Editing a nanobody against a bacterial DUF503 domain-containing protein

A tyrosine flanked by acidic residues stands out in the C-terminal strand of this bacterial DUF503 domain-containing protein. That strand, with a neighboring strand and helix, forms the site for a 115-residue nanobody. Every structure and every effect on binding described here comes from computation, not from experiment.

Target sequence: MKIGVVRLTLRLHEPSSLKEKRHILQSLIAQMRRKFNVSIAEIDRLDDWKSTVLGAAIVCNDGRVNNALLGKLVEAIGHFREITVEDYEIEIL

Starting nanobody: QLQLVESGGGLVQAGGSMRLSCAASRNIERLAMGWHRQAPGKQRELVAKIQYGVTMYADSVKGRFTISRDNTKNTVYLQMNSLKVEDTAVYYCAAKEFGAPSPYWGQGTQVTVSS

Here is the predicted structure of the unmutated complex.
Amino acid sequence: MKIGVVRLTLRLHEPSSLKEKRHILQSLIAQMRRKFNVSIAEIDRLDDWKSTVLGAAIVCNDGRVNNALLGKLVEAIGHFREITVEDYEIEIL
Amino acid sequence: QLQLVESGGGLVQAGGSMRLSCAASRNIERLAMGWHRQAPGKQRELVAKIQYGVTMYADSVKGRFTISRDNTKNTVYLQMNSLKVEDTAVYYCAAKEFGAPSPYWGQGTQVTVSS
């Protein structure tokens, strides 16, 4: 059994409030869950309306399949116009 | 500990190509590997990053630079094409463990692009 995890640091471009940040992230997270069947949540910087850290995890029996899925996840998140991916870190457990 | 040794830098004519190498002292398969650069009087900036097979590039180098790795040789590469004078900088290899507060850094290799 392999567990792929990714920690993403995102910058939000123009939220005017914490409420707006949460709306953007709720939409992003819901879309990623549907498309990738991934466990994903905000894990840090909850009170920073211009930045966030997301954590995501996928279970698979092959680390290379996990790596490919996490790569597609990072790419899909990067297509959101409201955010920029500033950094990512991946681990296969 | 992890040691990183860069090579391949030097003088190159604008429009030319150059390939940098970074040899690591241990296995890099699980590490986030990257290249940063620092021009005189400027802050060090990310150029390219690779982890597992996922890549990330600075906007200023997209389409011109390619990062790659060879896990069997514990080596990461930066292929630099269509070089410009503004690419002149010291290039540093970086390696970071998941969740670590800071990366390991190489000593850097000078890249000078002449017109």
């Amino acid at each position: 059994m392999k567990i792929g995890v990714v920690r993403l640091t995102l910058r939000l471009h123009e939220p005017s409030s914490l409420k707006e940040k949460r709306h953007i992230l709720q939409s992003l997270i819901a879309q990623m869950r549907r498309k990738f069947n991934v466990s994903i949540a905000e894990i840090d910087r909850l009170d920073d309306w211009k930045s966030t850290v997301l954590g995501a995890a996928i279970v698979c029996n092959d680390g290379r399949v996990n790596n490919a899925l996490l790569g597609k996840l990072v790419e899909a998140i990067g297509h959101f116009r409201e955010i920029t991916v500033e950094d990512y870190e991946i681990e296969i457990l | 500990q992890l040691q990183l040794v860069e090579s391949g830098g030097g003088l190159v004519q604008a429009g030319g190509s150059m390939r940098l190498s970074c040899a690591a002292s241990r296995n890099i398969e699980r590490l986030a590997m990257g290249w940063h650069r620092q021009a005189p009087g400027k802050q060090r900036e990310l150029v390219a990053k690779i982890q597992y097979g996922v890549t990330m590039y600075a906007d200023s180098v997209k389409g011109r630079f390619t990062i790659s790795r060879d896990n069997t040789k514990n080596t990461v590469y930066l292929q630099m094409n269509s070089l410009k004078v503004e690419d002149t900088a010291v290039y540093y290899c970086a390696a970071k463990e998941f969740g670590a507060p800071s990366p390991y850094w190489g000593q850097g290799t000078q890249v000078t692009v002449s017109s």

Numbering is sequential along each chain, not by an antibody scheme. The target strand runs Glu86, Asp87, Tyr88, Glu89, Ile90, Glu91, Ile92, mixing acids with hydrophobic side chains. In the starting model, binder Arg30, Lys49 and Lys96 form salt bridges with target Glu91, Asp87 and Glu89, respectively. Each step edits the template, meaning the best binder so far.

Step 1 is p.Tyr52Gly in CDR2. The tyrosine lies against target Asn67, Ile90 and Ile92 and hydrogen bonds to Glu91. The edit is predicted to render the binder far less potent than the template, and no reliable bound arrangement emerges. Removing the side chain presumably leaves the isoleucines uncovered.

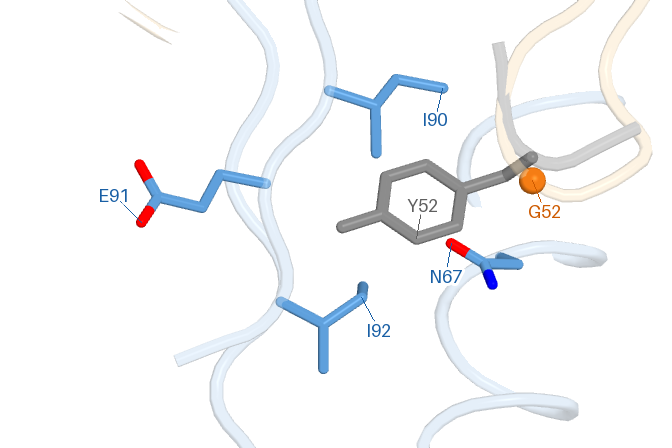
Binder edit p.Tyr52Gly, with the old side chain in gray, the new residue in orange, and target Asn67, Ile90, Glu91 and Ile92 in blue. Throughout, dashed lines are the polar contacts of just the one model drawn; some don't hold up in repeat predictions, and the text doesn't count them.

Step 2 combines p.Val54Thr in CDR2 with p.Phe98Leu and p.Gly99Gln in CDR3. Val54 touches target Gly71, Val74, Tyr88 and Ile90, Phe98 spans target Val5, Arg7 and Glu89 through Glu91, and the Gly99 backbone bonds to Glu89. Against the template, the variant loses heavily on predicted affinity. It cannot be placed with confidence. Weaker hydrophobic packing is plausible, but no single edit can be blamed.

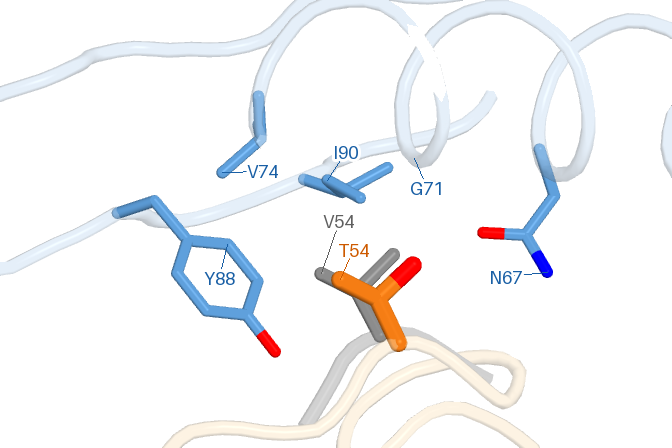
The p.Val54Thr edit beside target Asn67, Gly71, Val74, Tyr88 and Ile90.

Step 3 brings p.Ala32Leu in CDR1, p.Gln51Asn in CDR2 and p.Glu97Tyr in CDR3. Of the old residues, only Gln51 has steady contact, resting on target Ile90 and hydrogen bonding to its backbone. As far as modelled binding goes, the set is about neutral, so the template stays. Asn51 keeps those interactions and adds target Tyr88, Leu32 meets Glu89, and Tyr97 grazes it. Extra contacts evidently need not mean a gain.

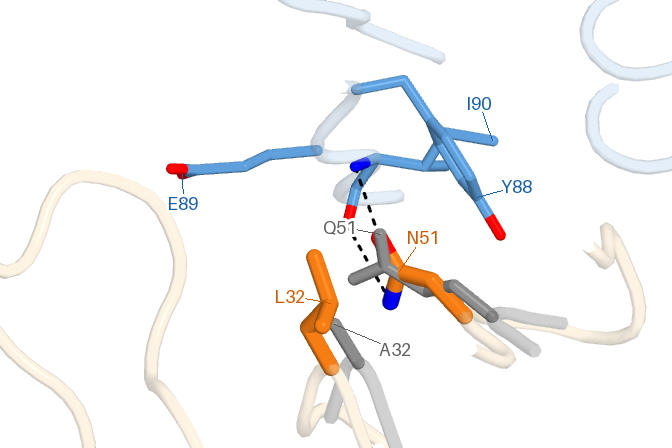
The p.Gln51Asn and p.Ala32Leu edits with target Tyr88, Glu89 and Ile90.

Step 4 is p.Gly53Ser, at a CDR2 glycine that just brushes Asn67 on the target helix. Relative to the template, it seems to leave predicted complex formation essentially unaffected, and it is not kept. The serine hydrogen bonds to Asn67, perhaps only repaying the cost of taking both groups out of water.

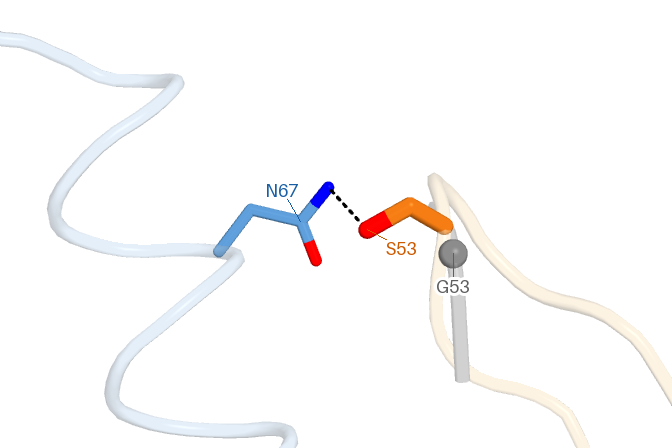
The p.Gly53Ser edit next to target Asn67.

Step 5 is p.Gln51His, replacing the glutamine that contacts target Ile90. When you put this into the binder, computed affinity roughly holds, and the template is unchanged. Histidine keeps the bond to the Ile90 backbone and also reaches target Tyr88 and Glu89. Glutamine, asparagine and histidine all make that bond, which may explain the tolerance here.

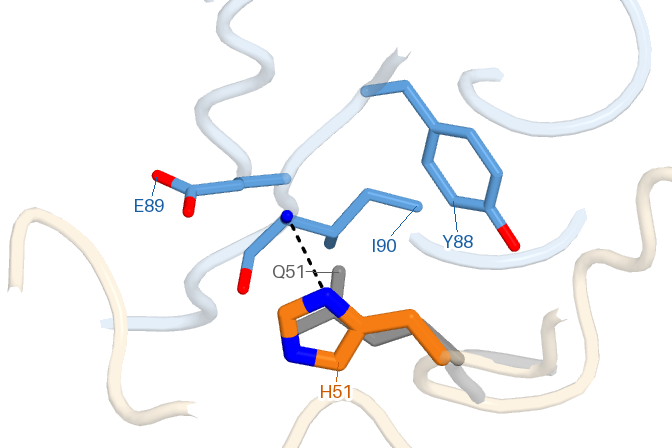
The p.Gln51His edit with target Tyr88, Glu89 and Ile90.

Step 6 is p.Tyr52Leu, at the ring covering target Ile90 and Ile92. By prediction, it may render the binder less potent than the template, though the drop is smaller than with glycine. The model finds no dependable placement. Leucine probably supplies some hydrophobic cover while lacking tyrosine's reach and hydroxyl.

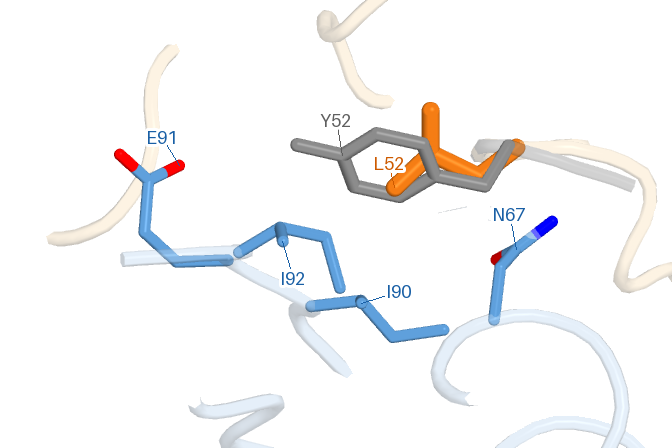
The p.Tyr52Leu edit with target Asn67, Ile90, Glu91 and Ile92.

Step 7 joins p.Gln51His, p.Met56Arg and p.Glu97Arg. Gln51 contacts target Ile90, Met56 in CDR2 lies on target Glu86 and Tyr88, and Glu97 has no steady partner. Against the template, this variant loses badly on expected affinity, and its geometry is uncertain. The histidine is neutral alone, so suspicion falls on the arginines or the combination. Adding positive charge near an acidic strand is apparently not enough.

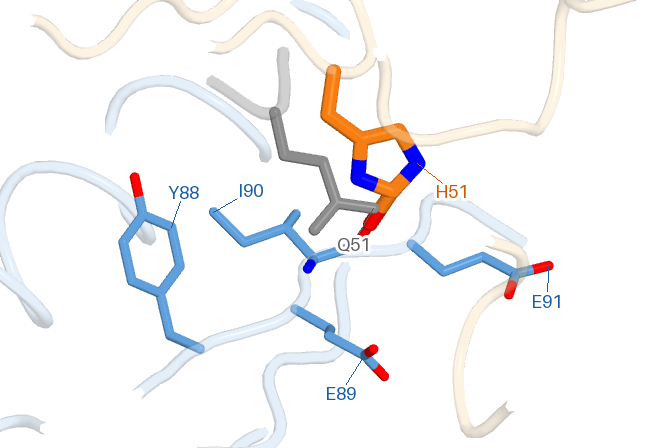
The p.Gln51His edit with target Tyr88, Glu89, Ile90 and Glu91.

Step 8 is p.Met56Phe, changing only the methionine over target Glu86 and Tyr88. For predicted binding, it is strongly detrimental. There is no trustworthy complex to inspect, but a rigid ring may not fit where a flexible chain does.

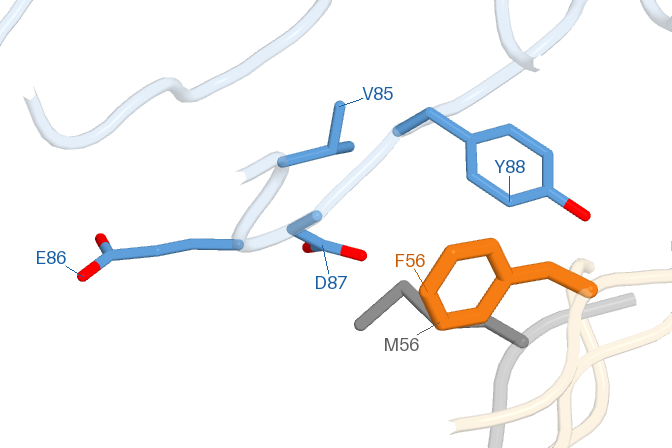
The p.Met56Phe edit with target Val85, Glu86, Asp87 and Tyr88.

Step 9 makes p.Arg30Trp, p.Ile50Met and p.Phe98Leu. Arg30 in CDR1 pairs with target Glu91 and bonds to the Ile92 backbone, Ile50 in CDR2 skims target Tyr88, and Phe98 bridges the target strands. Relative to the template, the set seems to strongly disfavor modelled complex formation. No convincing arrangement results. Giving up a salt bridge and a broad ring together could account for it, though their shares are unknown.

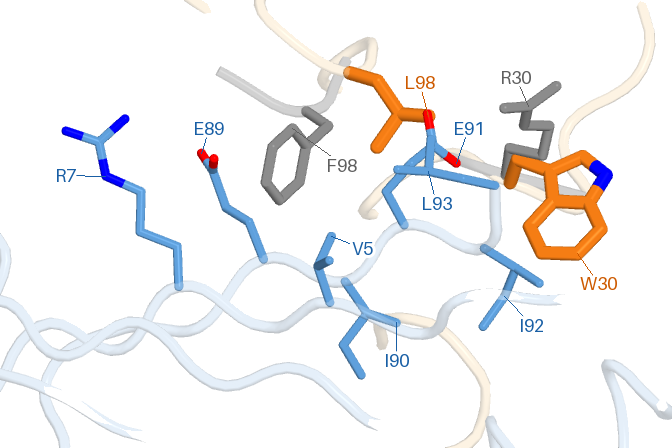
The p.Phe98Leu and p.Arg30Trp edits laid onto the earlier design's pose, with target Val5, Arg7 and Glu89 through Leu93.

Step 10 is p.Tyr52Asp, where the tyrosine covers the target isoleucines and bonds to Glu91. Put this into the binder and predicted affinity falls sharply, with no well-defined complex. A short carboxylate likely suits neither the hydrophobic surface nor the nearby acid.

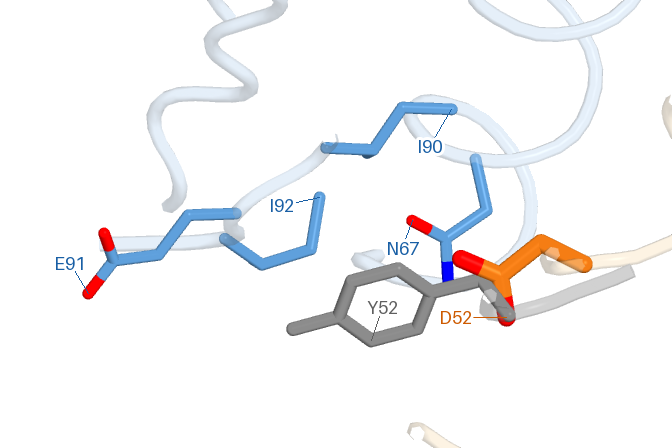
The p.Tyr52Asp edit with target Asn67, Ile90, Glu91 and Ile92.

Step 11 combines p.Gln51Asn, p.Gly53Asp and p.Glu97Tyr. Gln51 holds target Ile90, Gly53 hardly reaches target Asn67, and Glu97 makes no lasting contact. These edits may render the binder more potent than the template, according to the prediction, and the variant becomes the new template. Asp53 sits against Asn67 and hydrogen bonds to it, Asn51 keeps Ile90 and adds Tyr88, and binder Tyr52 now leans on target Glu91. Tyr97 has no steady partner. Since the other edits also appear in the neutral step 3, Asp53 is a tempting explanation, but it is never tested alone.

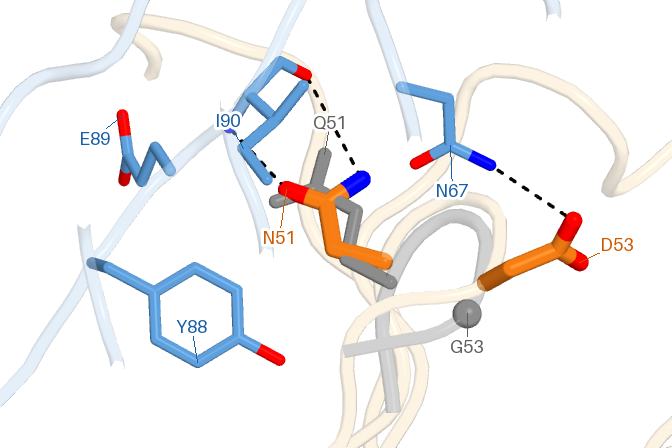
The p.Gln51Asn and p.Gly53Asp edits with target Asn67, Tyr88, Glu89 and Ile90.

Step 12 makes p.Arg30Ser, p.Tyr52Leu and p.Met56Leu. Here Arg30 pairs with target Glu91, Tyr52 covers target Asn67 and Ile90 through Ile92, and Met56 rests on Tyr88. Against the template, the variant loses on computed affinity. Ser30 makes no steady contact, Leu52 keeps the isoleucines but gives up Glu91, and Leu56 touches target Val85 and Tyr88. The lost polar interactions with Glu91 are a plausible cause.

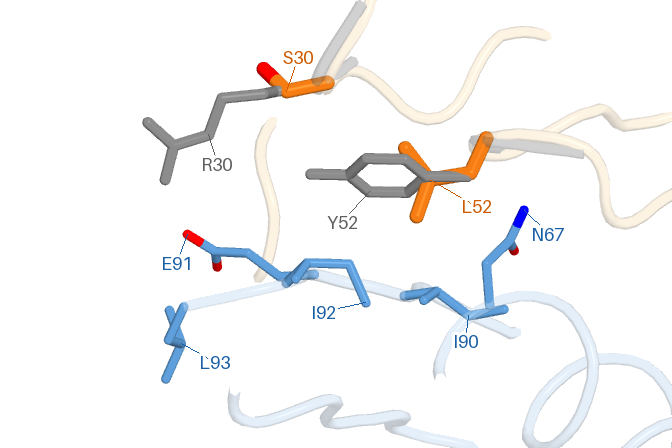
The p.Tyr52Leu and p.Arg30Ser edits with target Asn67 and Ile90 through Leu93.

Step 13 is p.Val54His. The valine touches target Gly71, Tyr88 and Ile90, and its backbone bonds to Tyr88. As far as predicted binding goes, the edit is beneficial, and it enters the template. His54 stays against Tyr88 and Ile90 and hydrogen bonds to target Asn67. Elsewhere, binder Phe98 gains target Val6, while Tyr52 loses its bond to Glu91. A ring that both packs and hydrogen bonds seems to suit this junction of strand and helix.

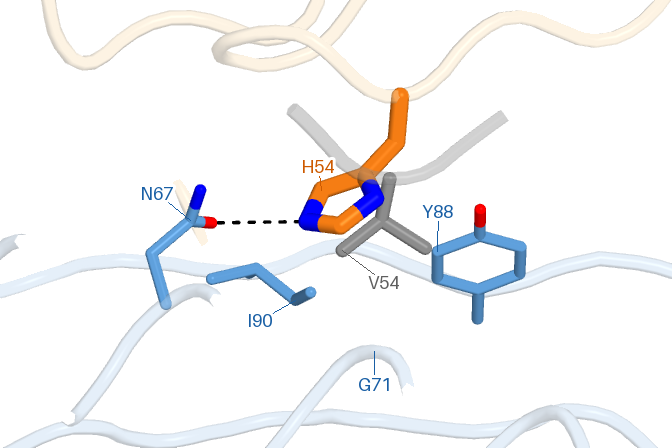
The p.Val54His edit with target Asn67, Gly71, Tyr88 and Ile90.

Step 14 brings p.Arg30Trp, p.Tyr52Phe and p.Gly99Leu. Arg30 pairs with target Glu91, Tyr52 now bonds to the target Ile92 backbone, and the Gly99 backbone bonds to Glu89. Relative to the template, the set seems to greatly disfavor predicted complex formation. The binder shifts: Trp30 reaches target Gly63, Arg64 and Ile92, and binder Glu29 pairs with Arg64. Meanwhile Leu99 loses contact, and hydrogen bonds disappear from binder Asp53 and His54 to Asn67 and from Lys49 to Tyr88. The new contacts apparently cannot replace that polar network.

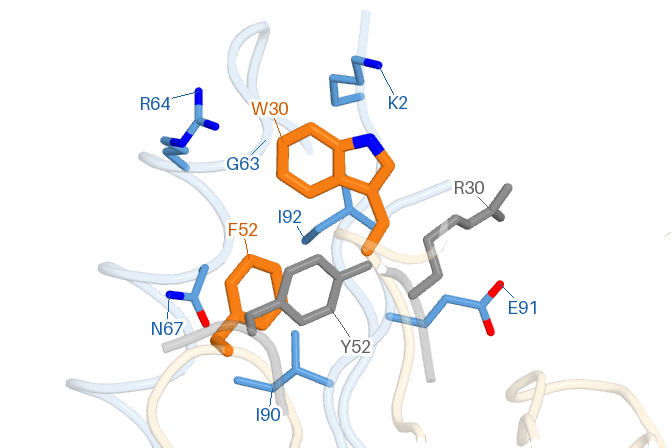
The p.Arg30Trp and p.Tyr52Phe edits with target Gly63, Arg64, Asn67 and Ile90 through Ile92.

Step 15 is p.Phe98Leu alone. The ring spreads over target Val5, Val6, Arg7, Glu89, Ile90 and Glu91. When you make this edit, modelled affinity falls steeply. Leucine retains only Val5, Arg7 and Glu89, and neighboring binder Gly99 loses its bond to Glu89. The flat ring probably both covers the strands and positions CDR3. This edit may therefore contribute to the losses in steps 2 and 9.

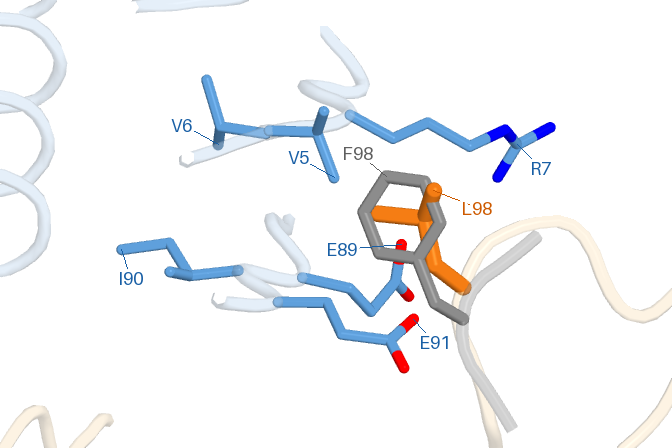
The p.Phe98Leu edit with target Val5 through Arg7 and Glu89 through Glu91.

Step 16 is p.Met56Lys, at the methionine resting on target Tyr88. It is predicted to render the binder more potent than the template, and it is carried forward. Lysine trades that packing for a hydrogen bond to the target Glu86 backbone, with no salt bridge seen. A slender chain ending in a donor seems to fit. Arginine can donate too, but it is bulkier at the tip, and the other edits in step 7 obscure its effect.

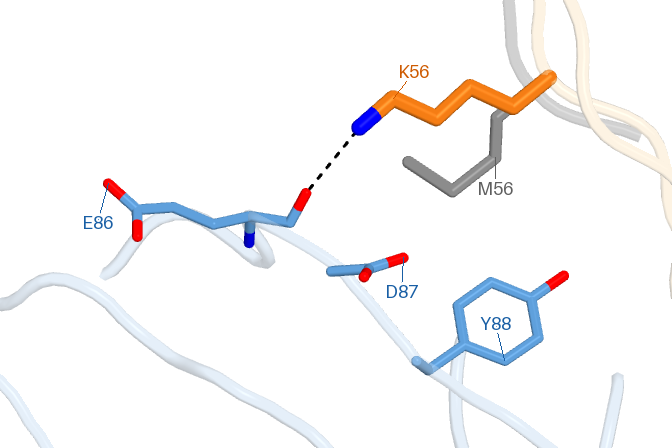
The p.Met56Lys edit with target Glu86, Asp87 and Tyr88.

Step 17 is p.His54Val, replacing the histidine that bonds to target Asn67 and lies on Tyr88 and Ile90. Against the template, the variant loses by a wide margin on predicted affinity. Valine recovers its contact with target Gly71 and its backbone bond to Tyr88, and binder Arg30 and Tyr52 regain polar interactions with Glu91. However, the histidine's bond to Asn67 is gone, as is the Lys56 bond to Glu86. This suggests that His54 also helps seat the loop for Lys56.

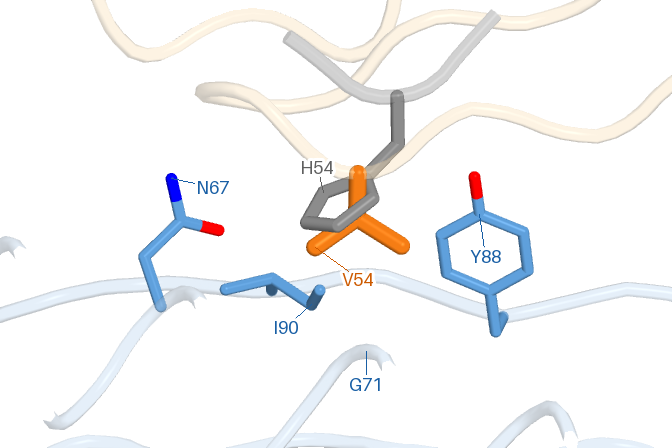
The p.His54Val edit with target Asn67, Gly71, Tyr88 and Ile90.

The best design is the one from step 16, carrying p.Gln51Asn, p.Gly53Asp, p.Val54His, p.Met56Lys and p.Glu97Tyr. It is predicted to bind far better than the starting nanobody, with a confidently modelled interface.

Final sequence: QLQLVESGGGLVQAGGSMRLSCAASRNIERLAMGWHRQAPGKQRELVAKINYDHTKYADSVKGRFTISRDNTKNTVYLQMNSLKVEDTAVYYCAAKYFGAPSPYWGQGTQVTVSS

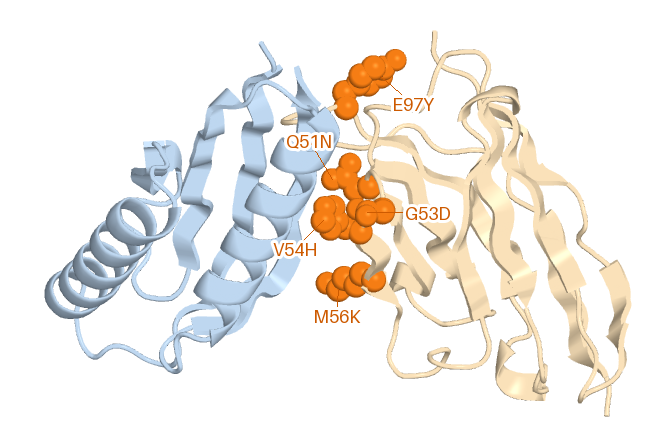
The whole final complex, with the target in pale blue, the binder in pale orange and the side chains that differ from the start as orange spheres.

For this target, the predictions favor aromatic cover from binder Tyr52 over target Ile90 and Ile92, and from Phe98 across the neighboring strands. Around those rings they favor well-placed hydrogen bonds: His54, and possibly Asp53, toward target Asn67, Lys56 toward the Glu86 backbone, and an amide or histidine at position 51 toward the Ile90 backbone. The favored model also keeps the Gly99 backbone bond and the salt bridges from binder Lys49 and Lys96 to target Asp87 and Glu89, though none of these positions is tested alone.

The predictions argue against a small, aliphatic or acidic residue at binder position 52, leucine at 98, phenylalanine at 56 and a return to valine at 54. Replacing Arg30 or Gly99 also looks risky, although that evidence comes only from combined edits.